The target was a DUF6086 family protein from Streptomyces.

Target sequence: MSCYVTIAGKDVWNPANQVGKIFVGQVELVSRILGVESGVEPIIEDECHIDAEKFSAFTSSLSSTVRRTNNFAFRELLQGVLEVCAVLVSRAGSTVSPPVDVPDGLARAMPGFE

Starting binder sequence: SDEDIRELADVTADLFAEAIKSGELSDDDKIAVKNYITKFLRAVDEGGVPVKNKEAVAVIREFMKQ

Predicted starting complex, target first:
């Protein structure tokens, strides 16, 4: 079974429920570590709603953190979720600052309805 | 902090292992998850981050052989 990840009513990603749980679980923990609200709501009835403004701000805060850290392990542990977040922010029509280099194949592996 | 790094690694390992053991990942999901796992394993192998759940790490490593 899959879930529908939406930003401002737009379906941006349709992962398996278990992949959606990875995303939500990671974002929740990172939100606590950074002290910044993510805008990502829990998965309820196979839907995950994301507040566009909060999520864009969260993703930029995460991007800045990854850029600033001198700790290799911390950077690597955050890079994966950052890349996913960056794909979703882009699909919502927003930008991430500082910009994120996303692997070419990742967006194709994250199909949505757009 | 070191505590945040360890918690992040521990939670990440458990989440990945649970998803892998479900057997429900599509081909696209596998590509996306493997991209993520590659970075996780660098943190463990090159960064020296300990992970409490050794079984979860074993599940993750076996998955990457596929």
């Amino acid at each position: 079974m899959s879930c529908y990840v939406t930003i401002a009513g737009k379906d941006v990603w349709n992962p398996a429920n278990q992949v959606g749980k990875i995303f939500v679980g990671q974002v929740e923990l990172v939100s606590r570590i950074l002290g910044v609200e993510s805008g990502v709501e829990p998965i309820i009835e196979d839907e995950c709603h994301i507040d566009a403004e909060k999520f864009s701000a969260f993703t930029s805060s995460l991007s800045s953190t990854v850029r600033r850290t001198n700790n290799f392990a911390f950077r690597e542990l955050l890079q994966g979720v950052l890349e996913v977040c960056a794909v979703l922010v882009s699909r919502a029509g927003s930008t991430v600052s500082p910009p994120v280099d996303v692997p070419d194949g990742l967006a194709r592996a994250m199909p949505g309805f757009e | 902090s070191d505590e945040d790094i360890r918690e992040l690694a521990d939670v990440t390992a458990d989440l990945f292992a649970e998803a892998i053991k479900s057997g429900e990942l599509s081909d696209d999901d596998k590509i996306a998850v493997k991209n993520y796992i590659t970075k996780f394993l660098r943190a463990v192998d090159e960064g020296g981050v300990p992970v409490k759940n050794k079984e979860a790490v074993a599940v993750i490593r076996e998955f990457m052989k596929q």

All structures and binding changes here came from a computational model judging predicted interfaces, and none was measured.

## Mutant 1: G47V

Taken on its own, G47V appeared to disfavor binding in the prediction. The binder's glycine, in helix 2, had only grazed target F72 and A73, and valine rested against both. Added contact was not enough, perhaps because a β-branched side chain fitted poorly in this stretch of helix.

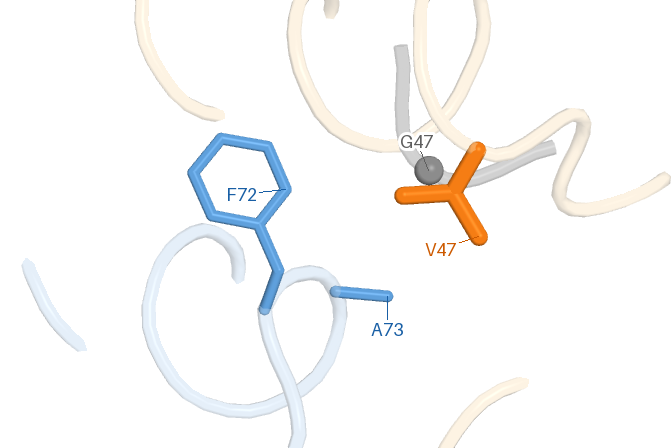
G47V beside target F72 and A73, with the old side chain gray, the new one orange and target residues blue. Throughout, dashed lines are the polar contacts of just the one model drawn; the description keeps to bonds found in a majority of the models.

## Mutant 2: K39V+A43N+V49I

Versus the starting design, K39V+A43N+V49I was predicted to be a far weaker binder. The model could not place it reliably on the target. In helix 2, K39 had formed a salt bridge with target E83, and A43 had sat against target A73 and L77, while V49, in a loop, was peripheral. Losing the charge pair or putting a polar amide against a nonpolar patch could each have hurt.

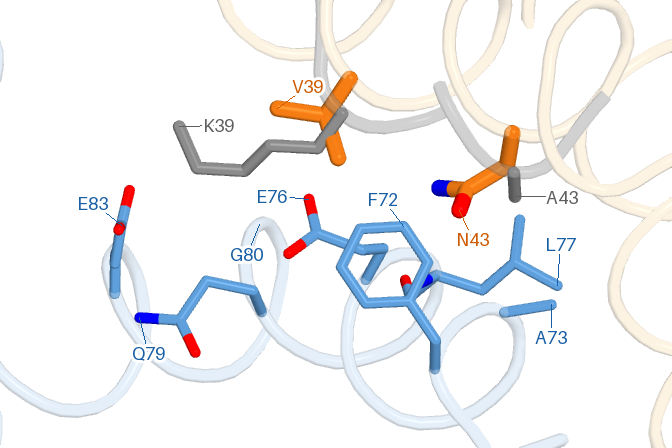
K39V and A43N, with target A73, L77, Q79 and E83.

## Mutant 3: L8V

L8V had no real effect on predicted binding. Leucine, in helix 1, had lain among target L29, L77 and L78. The shorter valine no longer reached L78, but keeping the other leucines apparently sufficed. The starting design remained the best.

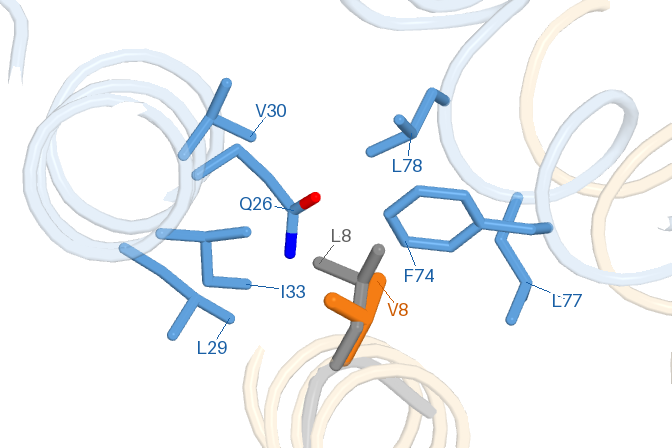
L8V among target L29, L77 and L78.

## Mutant 4: E24Y+F40Y+A43L

With E24Y+F40Y+A43L, the modelled association deteriorated sharply. Loop position 24 stayed marginal, Y40 still met target L77, and L43 retained alanine's contacts with target A73 and L77. However, the binder's R42 no longer lay against target E76. Leucine may have crowded the end of helix 2, though it was not tested alone.

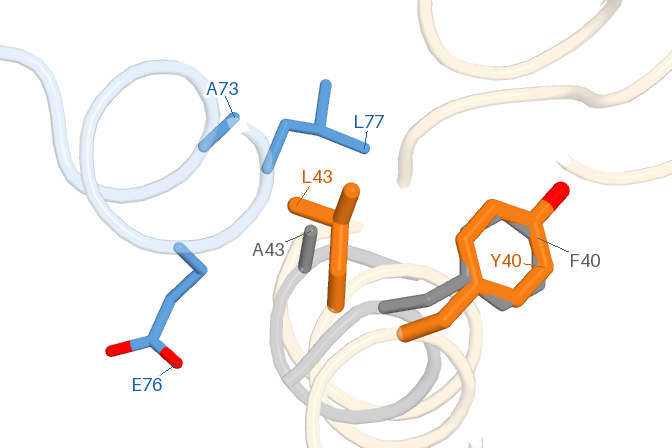
A43L and F40Y near target A73, E76 and L77.

## Mutant 5: L25N+D29Y+K39A

Together, L25N+D29Y+K39A strongly disfavored predicted binding. The binder's D29, early in helix 2, had hydrogen-bonded to the backbone of target A16. Tyrosine lay against target A16, Q18 and V19 without that bond. A39 gave up the salt bridge to target E83, N25 lost leucine's faint contacts, and the binder's S22 and D28 lost contacts too. The missing polar anchors were a plausible cause.

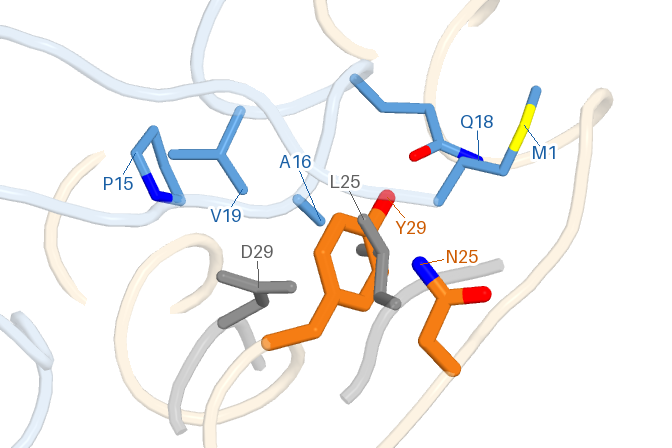
D29Y and L25N near target A16, Q18 and V19.

## Mutant 6: E7D

Versus the starting design, E7D was predicted to be about as good a binder. Glutamate had reached from helix 1 to form a salt bridge with target R32 and lean on target L29. The shorter aspartate lost the bridge and only brushed L29, suggesting that this charge pair contributed little.

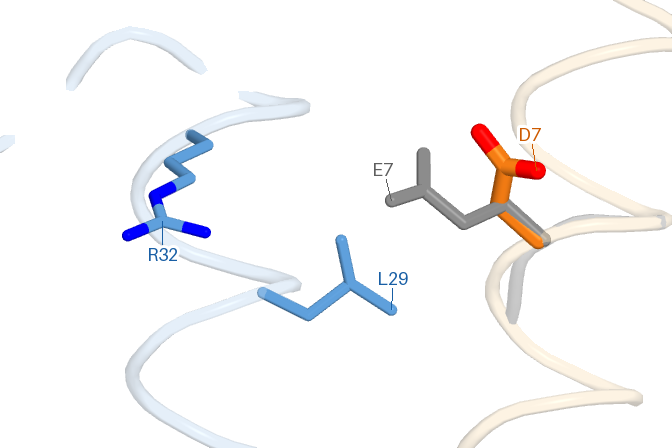
E7D with target L29 and R32.

## Mutant 7: E18K+S22F+K39Y

E18K+S22F+K39Y was favorable for predicted binding and became the best design so far. K18 and F22, late in helix 1, only skimmed target Q18. Y39 spread across target E76, Q79, G80 and E83, replacing the salt bridge to E83 with a hydrogen bond. A ring suits a helix surface left open by glycine, so Y39 was the likeliest contributor, but it was not isolated. The binder's D29, V33 and Y36 also gained contacts, with target A16, V19 and I22 respectively.

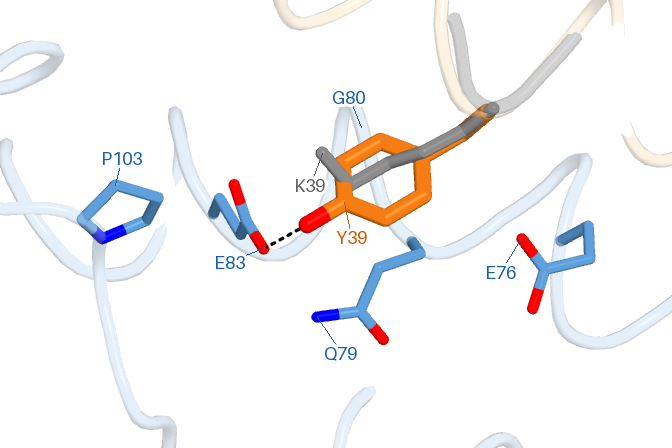
K39Y with target E76, Q79, G80 and E83.

## Mutant 8: A9M+K18L+F40A

With A9M+K18L+F40A, the computed association deteriorated relative to mutant 7. M9, in helix 1, touched target L77 as alanine had, and L18 stayed marginal. A40 nearly lost the contact that phenylalanine had made with L77. Removing that ring may have loosened the interface or the binder's own core, although the methionine could also have been too large.

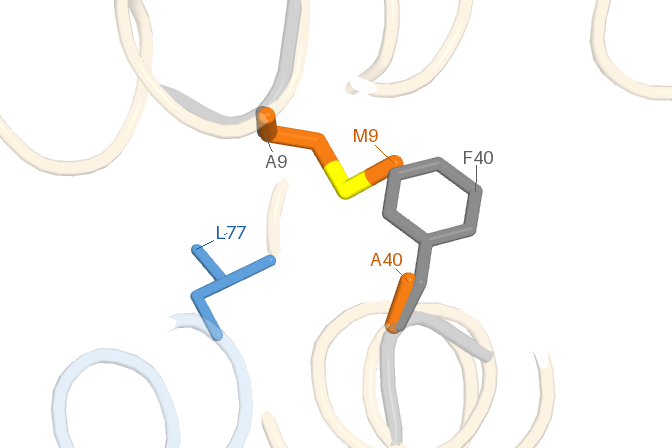
A9M and F40A around target L77.

## Mutant 9: T12S

Taken on its own, T12S appeared to favor binding in the model, and it joined the substitutions of mutant 7 in the best design so far. Serine kept threonine's hydrogen bond from helix 1 to target Q26 while shedding a methyl group. The binder's Y36 lost its own bond to Q26, and F40 eased away from target L77. These contacts did not explain the gain.

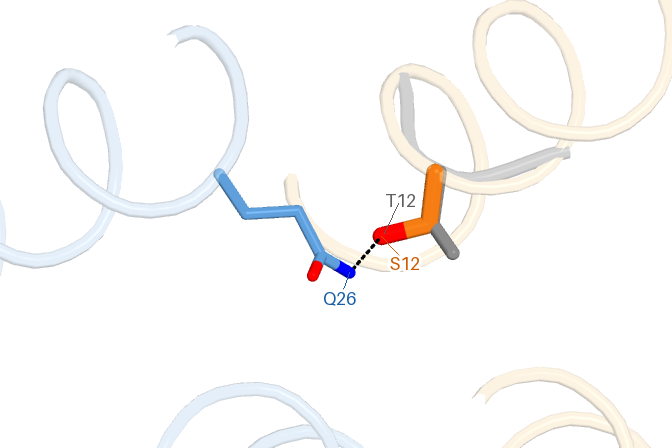
T12S with target Q26.

## Mutant 10: Y39T

Versus the best design so far, Y39T was predicted to be an equally good binder, and tyrosine stayed. Threonine gave up target G80 and E83 but still met E76 and Q79, and it hydrogen-bonded to the E76 backbone. The binder's F40 also regained target L77. Those new contacts may have compensated, so a ring was not essential here.

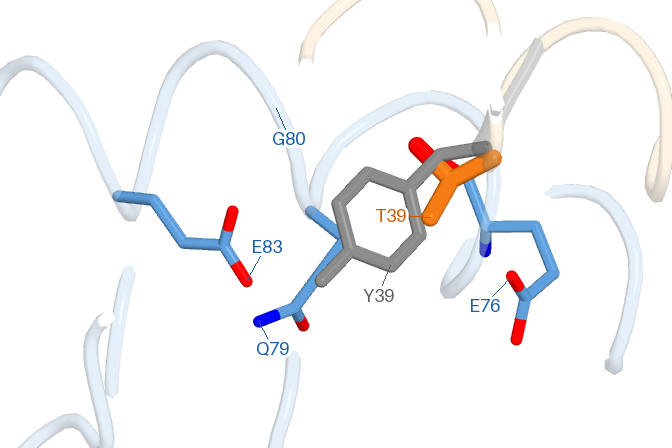
Y39T with target E76, Q79, G80 and E83.

## Mutant 11: L15F+Y36V+Y39F

L15F+Y36V+Y39F had no net effect on predicted binding and was not kept. F15, in helix 1, added target K21 to leucine's contacts with I22 and G25. Y36, in mid-helix 2, had spanned target I22, Q26, G80, V81 and V84, whereas valine reached only G80. F39 covered the same surface as tyrosine without the bond to target E83. Either the losses mattered little or F15 offset them.

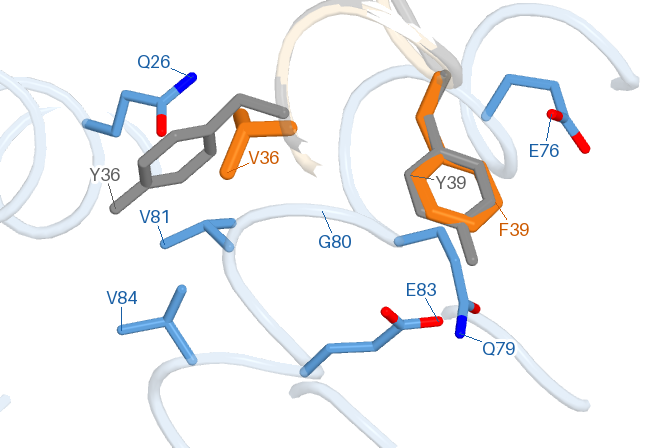
Y39F and Y36V with target Q26, G80, V81, E83 and V84.

## Mutant 12: K18E+Y36Q+Y39F

With K18E+Y36Q+Y39F, the modelled association seemed to hold, leaving mutant 9 in place. E18 had no lasting contact with the target. Q36 hydrogen-bonded to target Q26 and kept G80 and V84, while F39 again preserved the ring's footprint. This suggested that neither the binder's K18 nor the hydroxyl of Y39 was critical.

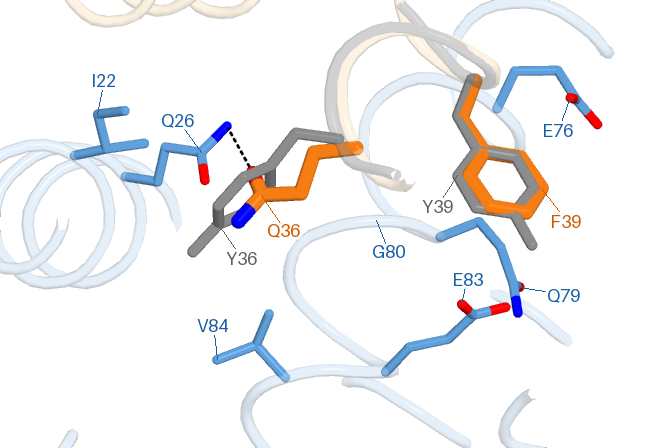
Y36Q and Y39F with target Q26, G80, E83 and V84.

## Mutant 13: L8P+F40T+R42A

As a set, L8P+F40T+R42A strongly disfavored predicted binding, and no dependable bound arrangement emerged. L8 had nestled among target L29, F74, L77 and L78, and R42, in helix 2, had formed a salt bridge with target E76. Proline probably disrupted helix 1 at this hydrophobic patch, but the lost arginine and the lost F40 ring could have shared the blame.

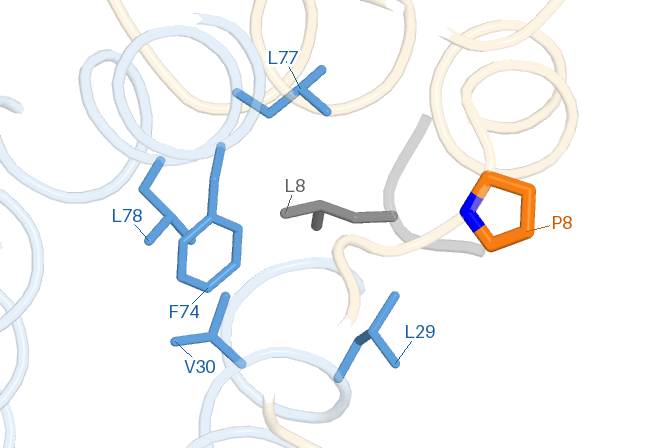
L8P laid onto the earlier design's pose, among target L29, F74, L77 and L78.

## Mutant 14: F40Y

Versus the best design so far, F40Y was predicted to bind about equally well and was not adopted. Tyrosine restored fuller contact with target L77, which phenylalanine now only grazed. Tolerance of the hydroxyl here pointed to the other substitutions as the trouble in mutant 4, although the background differed.

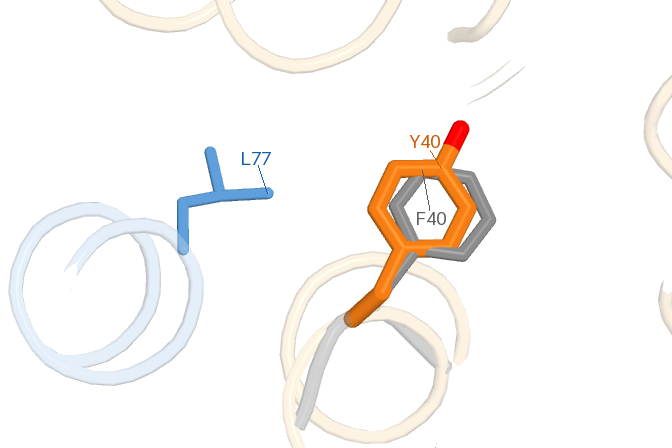
F40Y beside target L77.

## Mutant 15: Y36Q

Y36Q alone had no appreciable effect on computed binding, so Y36 stayed. Glutamine exchanged the ring's broad coverage for a hydrogen bond to target Q26 and contact with G80, while the binder's N35 lost target L106. The bond may have helped, but valine had been tolerated without it in mutant 11, so the site seemed permissive.

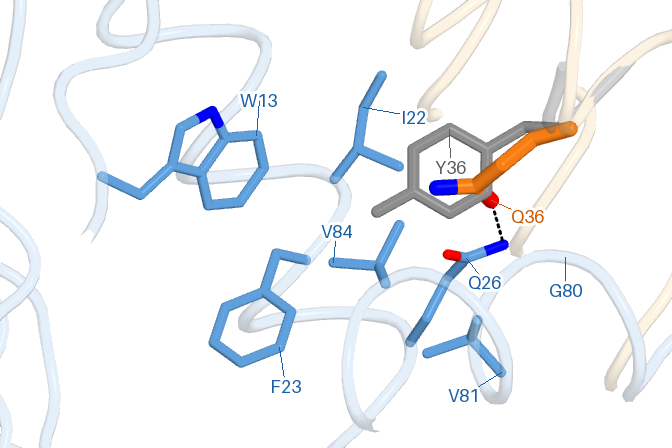
Y36Q with target I22, Q26, G80, V81 and V84.

## Mutant 16: I31M

With I31M, the predicted association held, and isoleucine was retained. Both side chains reached from early helix 2 to target A109. That small nonpolar contact apparently accepted a branched or a straight chain equally well.

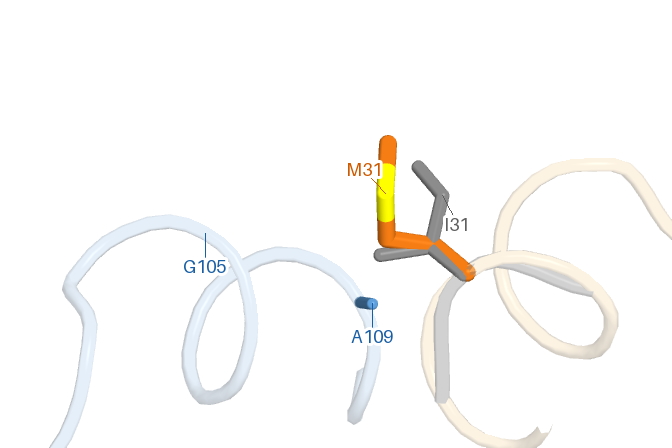
I31M near target G105 and A109.

## Mutant 17: A9G+N35Y+A43E

In combination, A9G+N35Y+A43E appeared to disfavor binding heavily in the model. G9 nearly lost target L77 and may have destabilized helix 1. Y35 reached target P103, G105 and L106 but sacrificed asparagine's hydrogen bond to E83. E43 left target L77 and brought a negative charge close to E76, while the binder's R42 and E46 lost their packing against target E76 and F72. Repulsion was a plausible culprit, though not an isolated one.

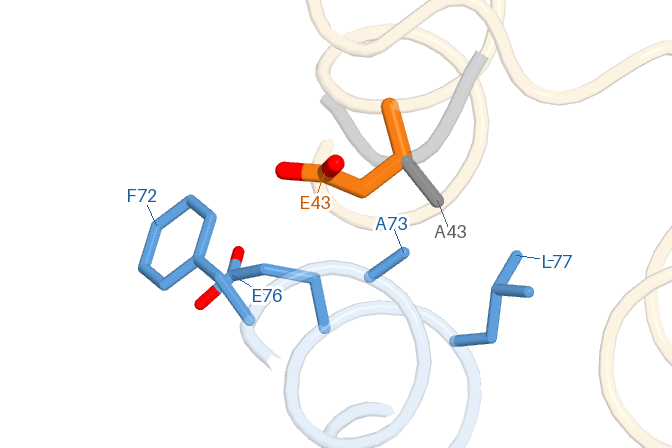
A43E with target F72, A73, E76 and L77.

## Mutant 18: L15K

Versus the best design so far, L15K was predicted to be an equally good binder and was not carried forward. Lysine kept leucine's contacts with target I22 and G25, probably through its aliphatic stem, and the binder's K18 settled against target Q18.

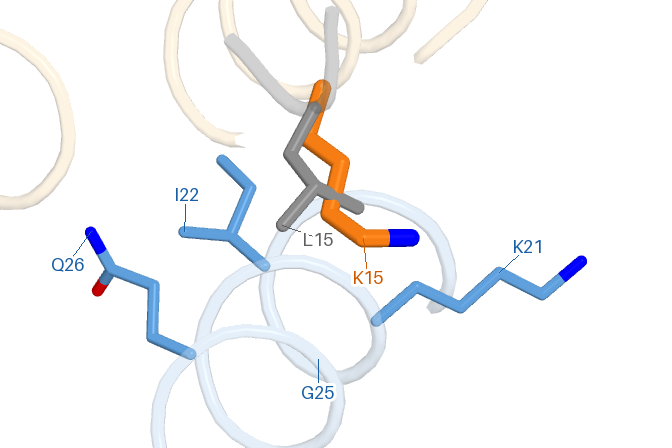
L15K with target K21, I22, G25 and Q26.

## The best design and what the target favored

The best design overall was mutant 9, carrying T12S+E18K+S22F+K39Y. It was predicted to bind far better than the start, with a confidently modelled interface.

Final binder sequence: SDEDIRELADVSADLFAKAIKFGELSDDDKIAVKNYITYFLRAVDEGGVPVKNKEAVAVIREFMKQ

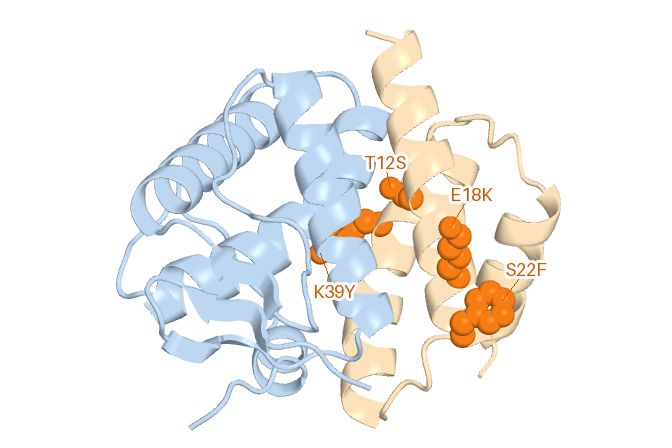
The final complex, with the target pale blue, the binder pale orange and side chains that differ from the start as orange spheres.

The predictions favored two binder helices laid across a largely nonpolar target surface. On helix 1, position 8 suited an aliphatic residue, leucine or valine, against target L29 and L77, with I5 and A9 alongside. Position 12 did better with serine than threonine as a partner for target Q26. Position 15 covered target I22 and G25 with leucine, lysine or, in combination, phenylalanine, and the salt bridge from position 7 was dispensable.

On helix 2, position 39 suited tyrosine or threonine against target E76 and Q79. Position 36 tolerated much less than tyrosine's broad contact, position 40 accepted phenylalanine or tyrosine, and position 31 isoleucine or methionine. The predictions also favored keeping the polar links from D29 to the target A16 backbone, N35 to target E83 and R42 to target E76, though each was removed only alongside other changes.

Near target F72 and A73, small side chains looked safest. Valine at 47 was unfavorable by itself, and every mutant that replaced A43 fared far worse, albeit always with other substitutions. On similarly mixed evidence, the predictions argued against an acid beside target E76, proline or glycine within helix 1, and removing the ring at position 40.